Researcher: The target is a sialate O-acetylesterase domain-containing protein from Bacteroidota.

Target sequence: MKRMECLFLLLGLLAWLPTIARAQGQPCPQPDPGFHLYLLMGQSNMAGRGPLTEALQGVGHARVFMLNAAGEWVPARHPVHFDKPKVAGVGPGLSFAVAIAEANSNIKIGLVPCAVGGTAISRWQPGAYDDITQTHPYDDAVLRIQNAMRCGVVKGLLWHQGEADSNPTAAAAYLPKLSELIGRVRLLTGQPALPVVAGELGRFKANNIDFNAQLRHLPEVVPHTAVATSENLVDKGDQTHFDGGSADELGRRYAAKMQALESAAPAAPSAGKRKIKAKTRL

Starting minibinder: MTEREENELELARLRRQLSVAREFAAENARNGRSSASALPGGLSDAQIEAMIRRYEERIAELT

Backbone model:
Amino acid sequence: MKRMECLFLLLGLLAWLPTIARAQGQPCPQPDPGFHLYLLMGQSNMAGRGPLTEALQGVGHARVFMLNAAGEWVPARHPVHFDKPKVAGVGPGLSFAVAIAEANSNIKIGLVPCAVGGTAISRWQPGAYDDITQTHPYDDAVLRIQNAMRCGVVKGLLWHQGEADSNPTAAAAYLPKLSELIGRVRLLTGQPALPVVAGELGRFKANNIDFNAQLRHLPEVVPHTAVATSENLVDKGDQTHFDGGSADELGRRYAAKMQALESAAPAAPSAGKRKIKAKTRL
Amino acid sequence: MTEREENELELARLRRQLSVAREFAAENARNGRSSASALPGGLSDAQIEAMIRRYEERIAELT
Repeated sequence: MKRMECLFLLLGLLAWLPTIARAQGQPCPQPDPGFHLYLLMGQSNMAGRGPLTEALQGVGHARVFMLNAAGEWVPARHPVHFDKPKVAGVGPGLSFAVAIAEANSNIKIGLVPCAVGGTAISRWQPGAYDDITQTHPYDDAVLRIQNAMRCGVVKGLLWHQGEADSNPTAAAAYLPKLSELIGRVRLLTGQPALPVVAGELGRFKANNIDFNAQLRHLPEVVPHTAVATSENLVDKGDQTHFDGGSADELGRRYAAKMQALESAAPAAPSAGKRKIKAKTRL
Repeated sequence: MTEREENELELARLRRQLSVAREFAAENARNGRSSASALPGGLSDAQIEAMIRRYEERIAELT
């Protein structure tokens, strides 16, 4: 074989290898406007703890990817998160992304897993340390989000957290904290109207039900937000974590809310500004 | 999964996070600072350096 022919074959193999290496965390030259990123933030039910059944192992889509623990874009499969490998399971992120991809044939979806099980909302602030996980959930998420933004455009935030904040005192103070967090994520992504969907806690405990009543006011305090209901969803037997089927269904509820937010055109400010108060109307 | 296997996964994660943080620090140095904070709410140089120190410390604890 001639020297030039061997060199072309080697360069051809290296060209294929960069495609595979891109899946292994090689940086993108610039963001692809057709690569839509969705941030997955919160605690264990966003991370996913639902048992992975045979039926759920098959969930995925050719245009849905996830940023893995190694910082690589790979085909999205359960488990999406890697915060606690021994208990990683089914969360709402994958079925959400599949539903978005099915509704939008011209885009790729990138899931950005940022959730950390067991973390209270107080850990989702700049510099905050969580001694149980020995992590900085917010700072680590910011780094992952900025790295992901090299490859795509952030189109939404999924939030599921509050089990650690469901006692009456914490629940009463929750919405201002979530509003501030949303504001920081909107600044970080350069998306002042970034759609945000928060999910209700499972209706497994009285405190969760009372927390959810507070959470439902989120759209009244923060524009371009919605709340996905946990109605009729069931736990995995531990009164805390959704089972696999319920986590999967919750993802579809996130998608329906996200699609509604994305289809709503921004309204011009009107003379009726008094109708849109900073406080809850009811 | 064993404790050793868990530590190896955590080390791999931390080393990747450290590599990414160092890459942003290098970009800041090349571009006259704060390429990671080109958007409001991004990581400042001080925040990136603090994250690098924290990842290095955590890696040292696990090794």

Modeller: All structures and binding outcomes here are predictions, untested by experiment.

Researcher: Binder E27 forms a salt bridge with target R150, and binder L43 rests against target V142 and L143. Does E27R+L43F hurt or help binding?

Modeller: It is predicted to hurt, so the starting sequence remains the working design. F43 keeps those contacts and adds target D139, but R27 finds no steady partner. Reversing the charge opposite the target's arginine is a likely cause, though the two mutations aren't separated.

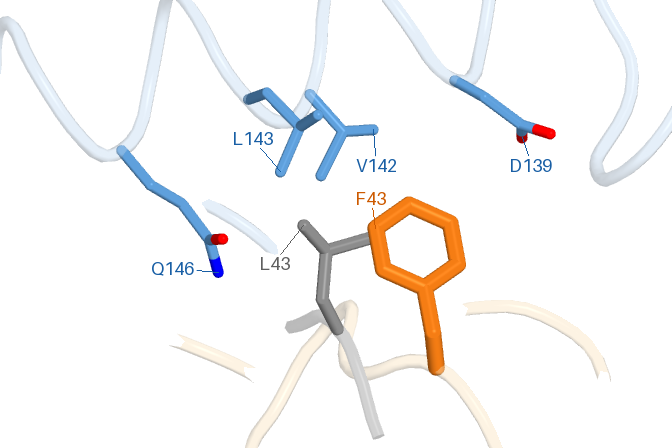
L43F, with the old side chain gray, the new one orange, and target D139, V142, L143 and Q146 blue. In every panel, a dashed line is a polar contact in that particular model; the text follows the consensus of the predictions, so the two can differ.

Researcher: I48, in the binder's third helix, has no steady target contact. Is I48L bad news for binding?

Modeller: No, predicted binding rises greatly, and I48L enters the working design. L48 only grazes target L143, but binder R13 gains a salt bridge to target D140, and binder Q17 hydrogen-bonds to that residue's backbone. Leucine suits helices better than isoleucine and may help the binder settle against the target, an indirect effect.

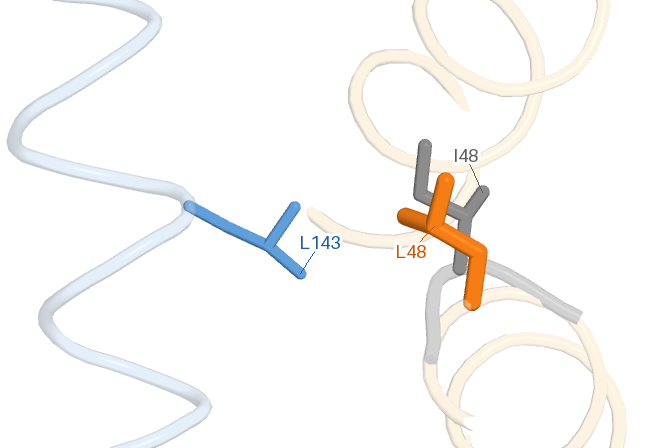
I48L beside target L143.

Researcher: Binder R16, in the first helix, lies against target A70 and G71, while L39, in the second, brushes target L188. How does binding shift, if at all, with R16P+L39A?

Modeller: It shifts downward in the prediction, so both are dropped. P16 touches only target A70, A39 has no lasting contact, and binder R13 loses its salt bridge. Proline lacks the backbone hydrogen that a helix uses for bonding, so it may distort the first helix.

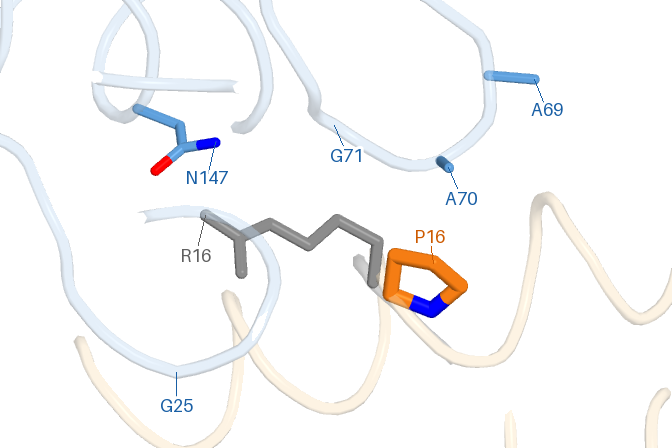
R16P with target A69, A70, G71 and N147.

Researcher: Binder L9 touches target A69 and P85, V20 meets target L143 and N147, and loop residue G42 skims target V142, Q146 and L188. Should L9V+V20Y+G42M be avoided?

Modeller: Not necessarily; it is predicted to be neutral, and the working design stays. V9 retains target P85, Y20 keeps its contacts and adds a hydrogen bond to target N147, and M42 makes only glancing contact. Small gains and losses may cancel.

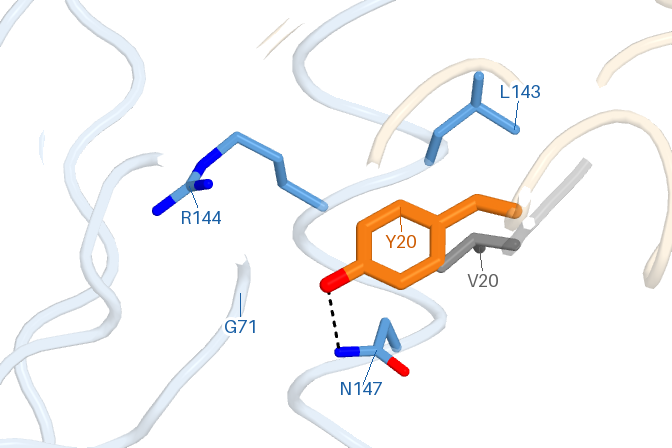
V20Y with target G71, L143, R144 and N147.

Researcher: Binder A12 grazes target A69 and A70, L39 brushes target L188, and loop residue L43 sits against target D139, V142 and L143. Would binding be better or worse after A12M+L39Y+L43V?

Modeller: Worse, by the prediction, so none is kept. M12 meets target A70 and Y39 reaches target Q146, but V43 retains only target D139. Valine may be too short to cover the hydrophobic patch, although the other mutations could contribute.

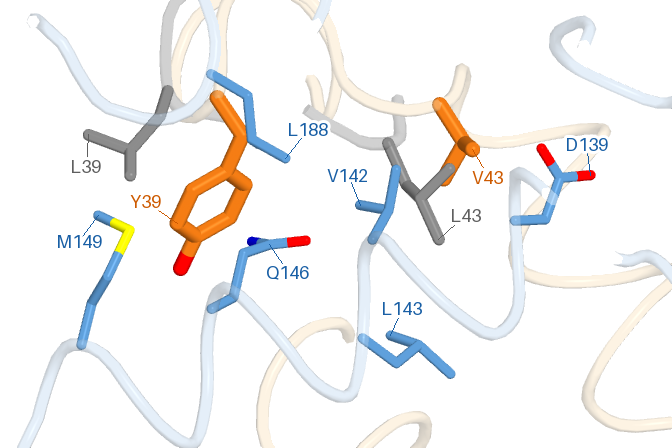
L43V and L39Y with target D139, V142, L143, Q146 and L188.

Researcher: Binder V20 contacts target L143 and N147, and R58, in the third helix, just reaches target Q134. Does V20L+R58Q bind more tightly than the working design?

Modeller: Yes, it is expected to, and both mutations carry forward. L20 keeps the same partners, while Q58 hydrogen-bonds to the backbone of target Q134. Either a snugger fit from leucine or the new bond could explain the gain.

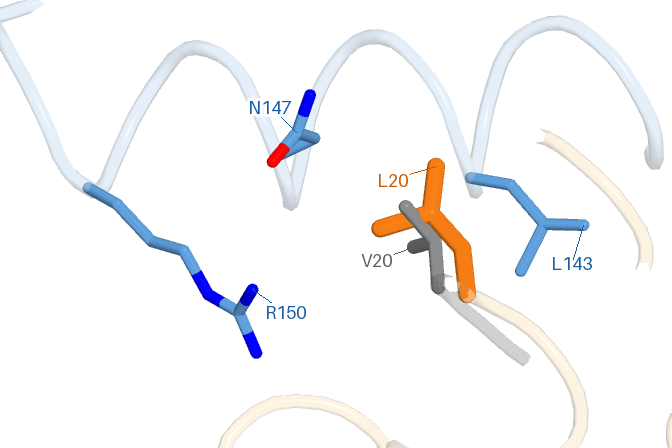
V20L with target L143, N147 and R150.

Researcher: Binder P40 touches target L187 and shares a backbone hydrogen bond with target L188. Binder Q47 skims target P126, G127 and D139, while R54 lies against target Y129 and H136, hydrogen-bonding to the latter. Does P40A+Q47E+R54K hurt or help?

Modeller: Neither, as modelled, so the working design is unchanged. A40 loses the backbone bond, and E47 brings a negative charge near target D139. K54 keeps both neighbours without the hydrogen bond, perhaps standing in as another long, positive side chain. The contacts don't explain why the apparent drawbacks cost so little.

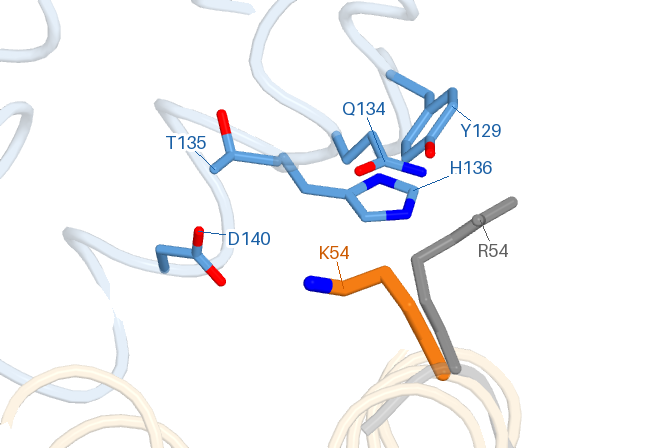
R54K with target Y129, Q134, H136 and D140.

Researcher: Binder R13 rests on target A69 and F82, P40 still meets target L187 and L188, and M51, in the third helix, covers target D139, D140 and L143. Is R13Y+P40L+M51N bad news?

Modeller: No, predicted binding improves, and all three join the working design. Y13 keeps target A69 and F82, L40 preserves the backbone bond to target L188, and N51 hydrogen-bonds to target D139. An aromatic ring beside phenylalanine and an amide beside aspartate both make chemical sense, but no single mutation can take the credit.

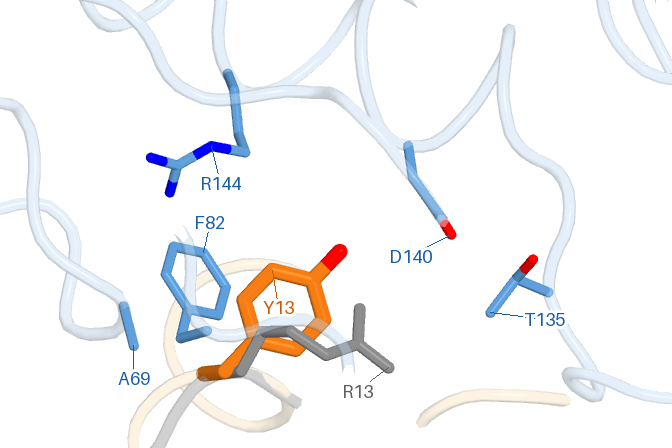
R13Y with target A69, F82, D140 and R144.

Researcher: Binder Y13 now sits against target A69 and F82. Does binding shift with Y13W?

Modeller: It doesn't shift appreciably in the prediction, so tyrosine stays. W13 keeps both contacts and adds target D140. The smaller ring probably covers the useful surface already.

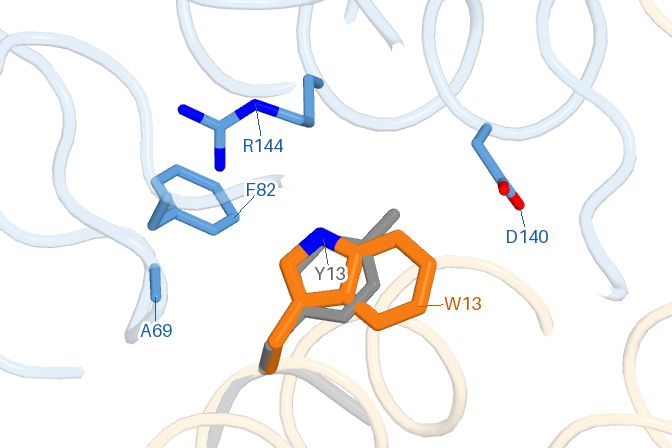
Y13W with target A69, F82, D140 and R144.

Researcher: Binder Q17 bonds to the backbone of target D140 and touches target L143. Binder L39 grazes target L187, and the backbone of loop residue G41 hydrogen-bonds to target Y138. Should Q17V+L39Y+G41W be avoided?

Modeller: Yes, predicted binding drops sharply, and the set is discarded. V17 and Y39 have no steady partners, and W41 only brushes target L188. The binder shifts position, also losing the bonds from E27 to target R150 and from L40 to target L188. Valine cannot replace glutamine's side-chain hydrogen bond, and tryptophan may not fit a loop shaped around glycine.

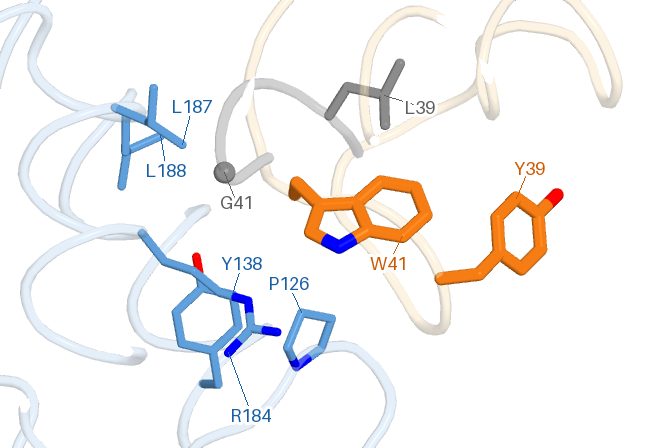
G41W and L39Y with target Y138, R184, L187 and L188.

Researcher: L9, early in the binder's first helix, touches target A69. Would binding be better or worse after L9I?

Modeller: Neither, it is expected to be similar, and leucine stays. I9 meets target P85 instead, and binder E6 gains a salt bridge to target K86. This end of the helix seems able to trade contacts at little cost.

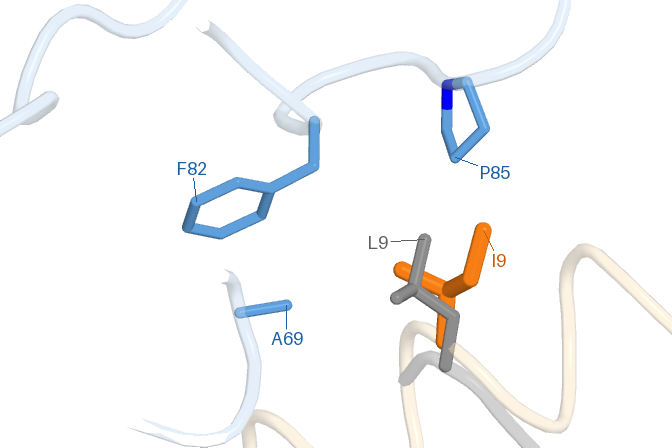
L9I with target A69, F82 and P85.

Researcher: Binder N28, late in that helix, makes no lasting target contact. Does N28Q bind more tightly than the working design?

Modeller: No, about as tightly in the prediction, so it isn't adopted. Q28 also finds no partner, which probably explains why lengthening the side chain matters little.

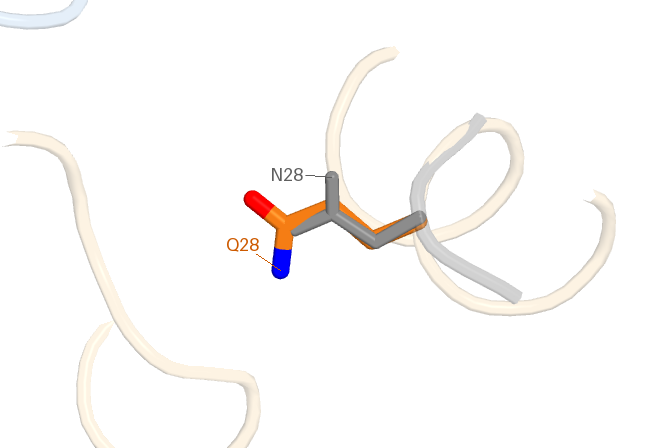
N28Q, with no target residue close enough to draw.

Researcher: Binder Y13 meets target A69 and F82, and F24 covers target L143, Q146 and R150. Binder R16 touches target A70, hydrogen-bonds to target N147 and lies near the like charge of target R150. Does Y13A+R16P+F24L hurt or help?

Modeller: It hurts predicted binding, and the working design stands. A13 retains only target F82, P16 only target A70, and L24 merely skims target L143 and Q146. Binder E27 also loses its salt bridge. Smaller side chains and a proline within the helix could each contribute.

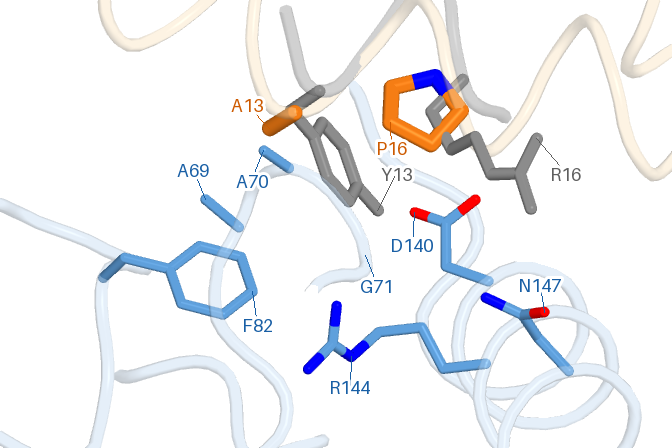
R16P and Y13A with target A69, A70, F82 and N147.

Researcher: Binder R54 now lies against target T135 and H136, bonds to the backbone of target Q134 and forms a salt bridge with target D140. Is R54S bad news?

Modeller: Yes, predicted binding suffers badly, so arginine stays. The variant cannot be placed on the target with confidence, leaving its contacts unknown. Serine is short and uncharged, whereas lysine is tolerated in an earlier combination, which suggests that this position needs reach, positive charge or both.

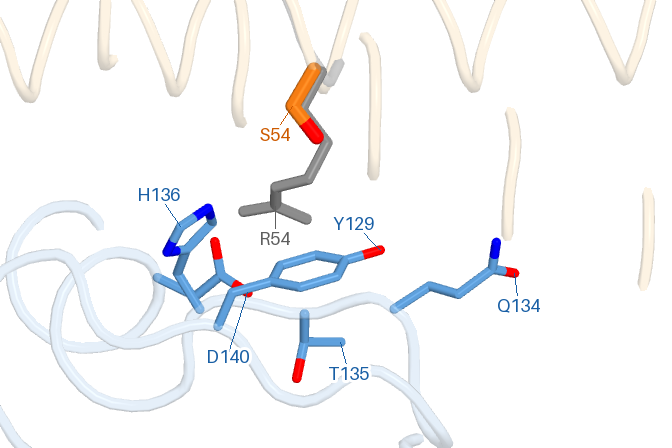
R54S laid onto the earlier design's pose, with target Q134, T135, H136 and D140.

Researcher: Binder Q17 still hydrogen-bonds to the backbone of target D140 and touches target L143. How does binding shift with Q17Y?

Modeller: Downward, as modelled, so glutamine stays. Y17 lies against target D140, L143 and R144 but lacks the hydrogen bond, as valine does. That bond appears to be worth more than extra contact surface.

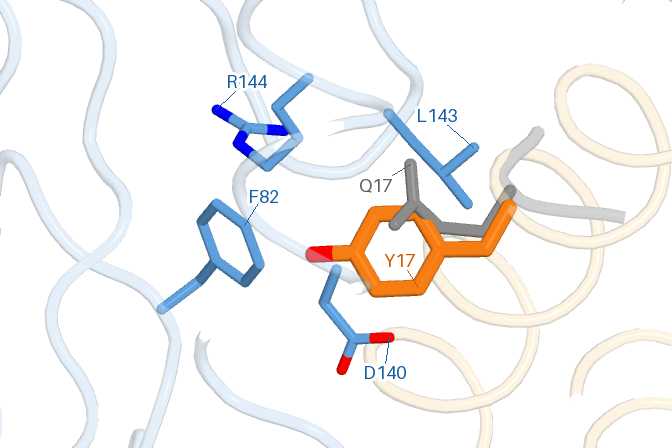
Q17Y with target F82, D140, L143 and R144.

Researcher: Which design comes out best overall?

Modeller: The one carrying R13Y+V20L+P40L+I48L+M51N+R58Q. It is predicted to bind far better than the start, with a confidently modelled interface.

Final sequence: MTEREENELELAYLRRQLSLAREFAAENARNGRSSASALLGGLSDAQLEANIRRYEEQIAELT

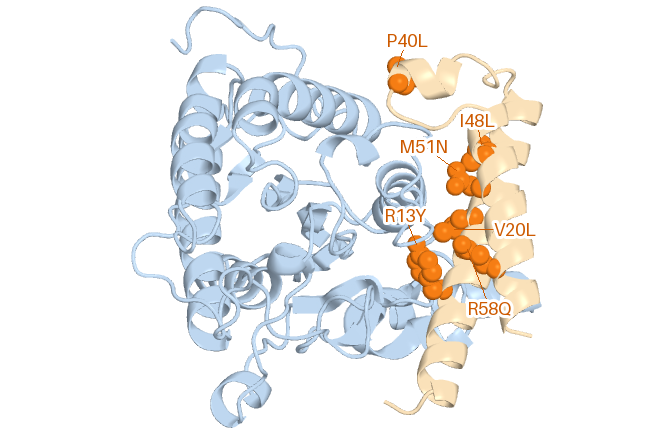
The final complex, with the target pale blue, the binder pale orange, and side chains that differ from the start as orange spheres.

Researcher: What does this target want from a binder?

Modeller: The predictions favor hydrophobic cover around target L143, supplied by binder L20, A21, F24, L43 and Y55. Beside that patch they favor polar partners for target D139 and D140, from binder Q17, N51, R54 and Y55. Single mutations give the clearest support for glutamine at binder position 17, a long positive side chain at 54, and leucine over isoleucine at 48, despite its minimal contact.

Toward the edges, the favored design offers acidic E23 and E27 to target R150, an aromatic ring at 13 to target A69 and F82, and Q58 to the backbone of target Q134. The binder's backbone at 40 and 41 bonds to target L188 and Y138. The individual worth of these contacts is less certain, while binder positions 9 and 28 tolerate conservative swaps.

The predictions disfavor serine at binder position 54 and tyrosine at 17. From combined mutations only, they also caution against proline at 16, valine at 17, a smaller residue at 24, positive charge at 27, bulk at 41, and replacing the leucines at 39 and 43.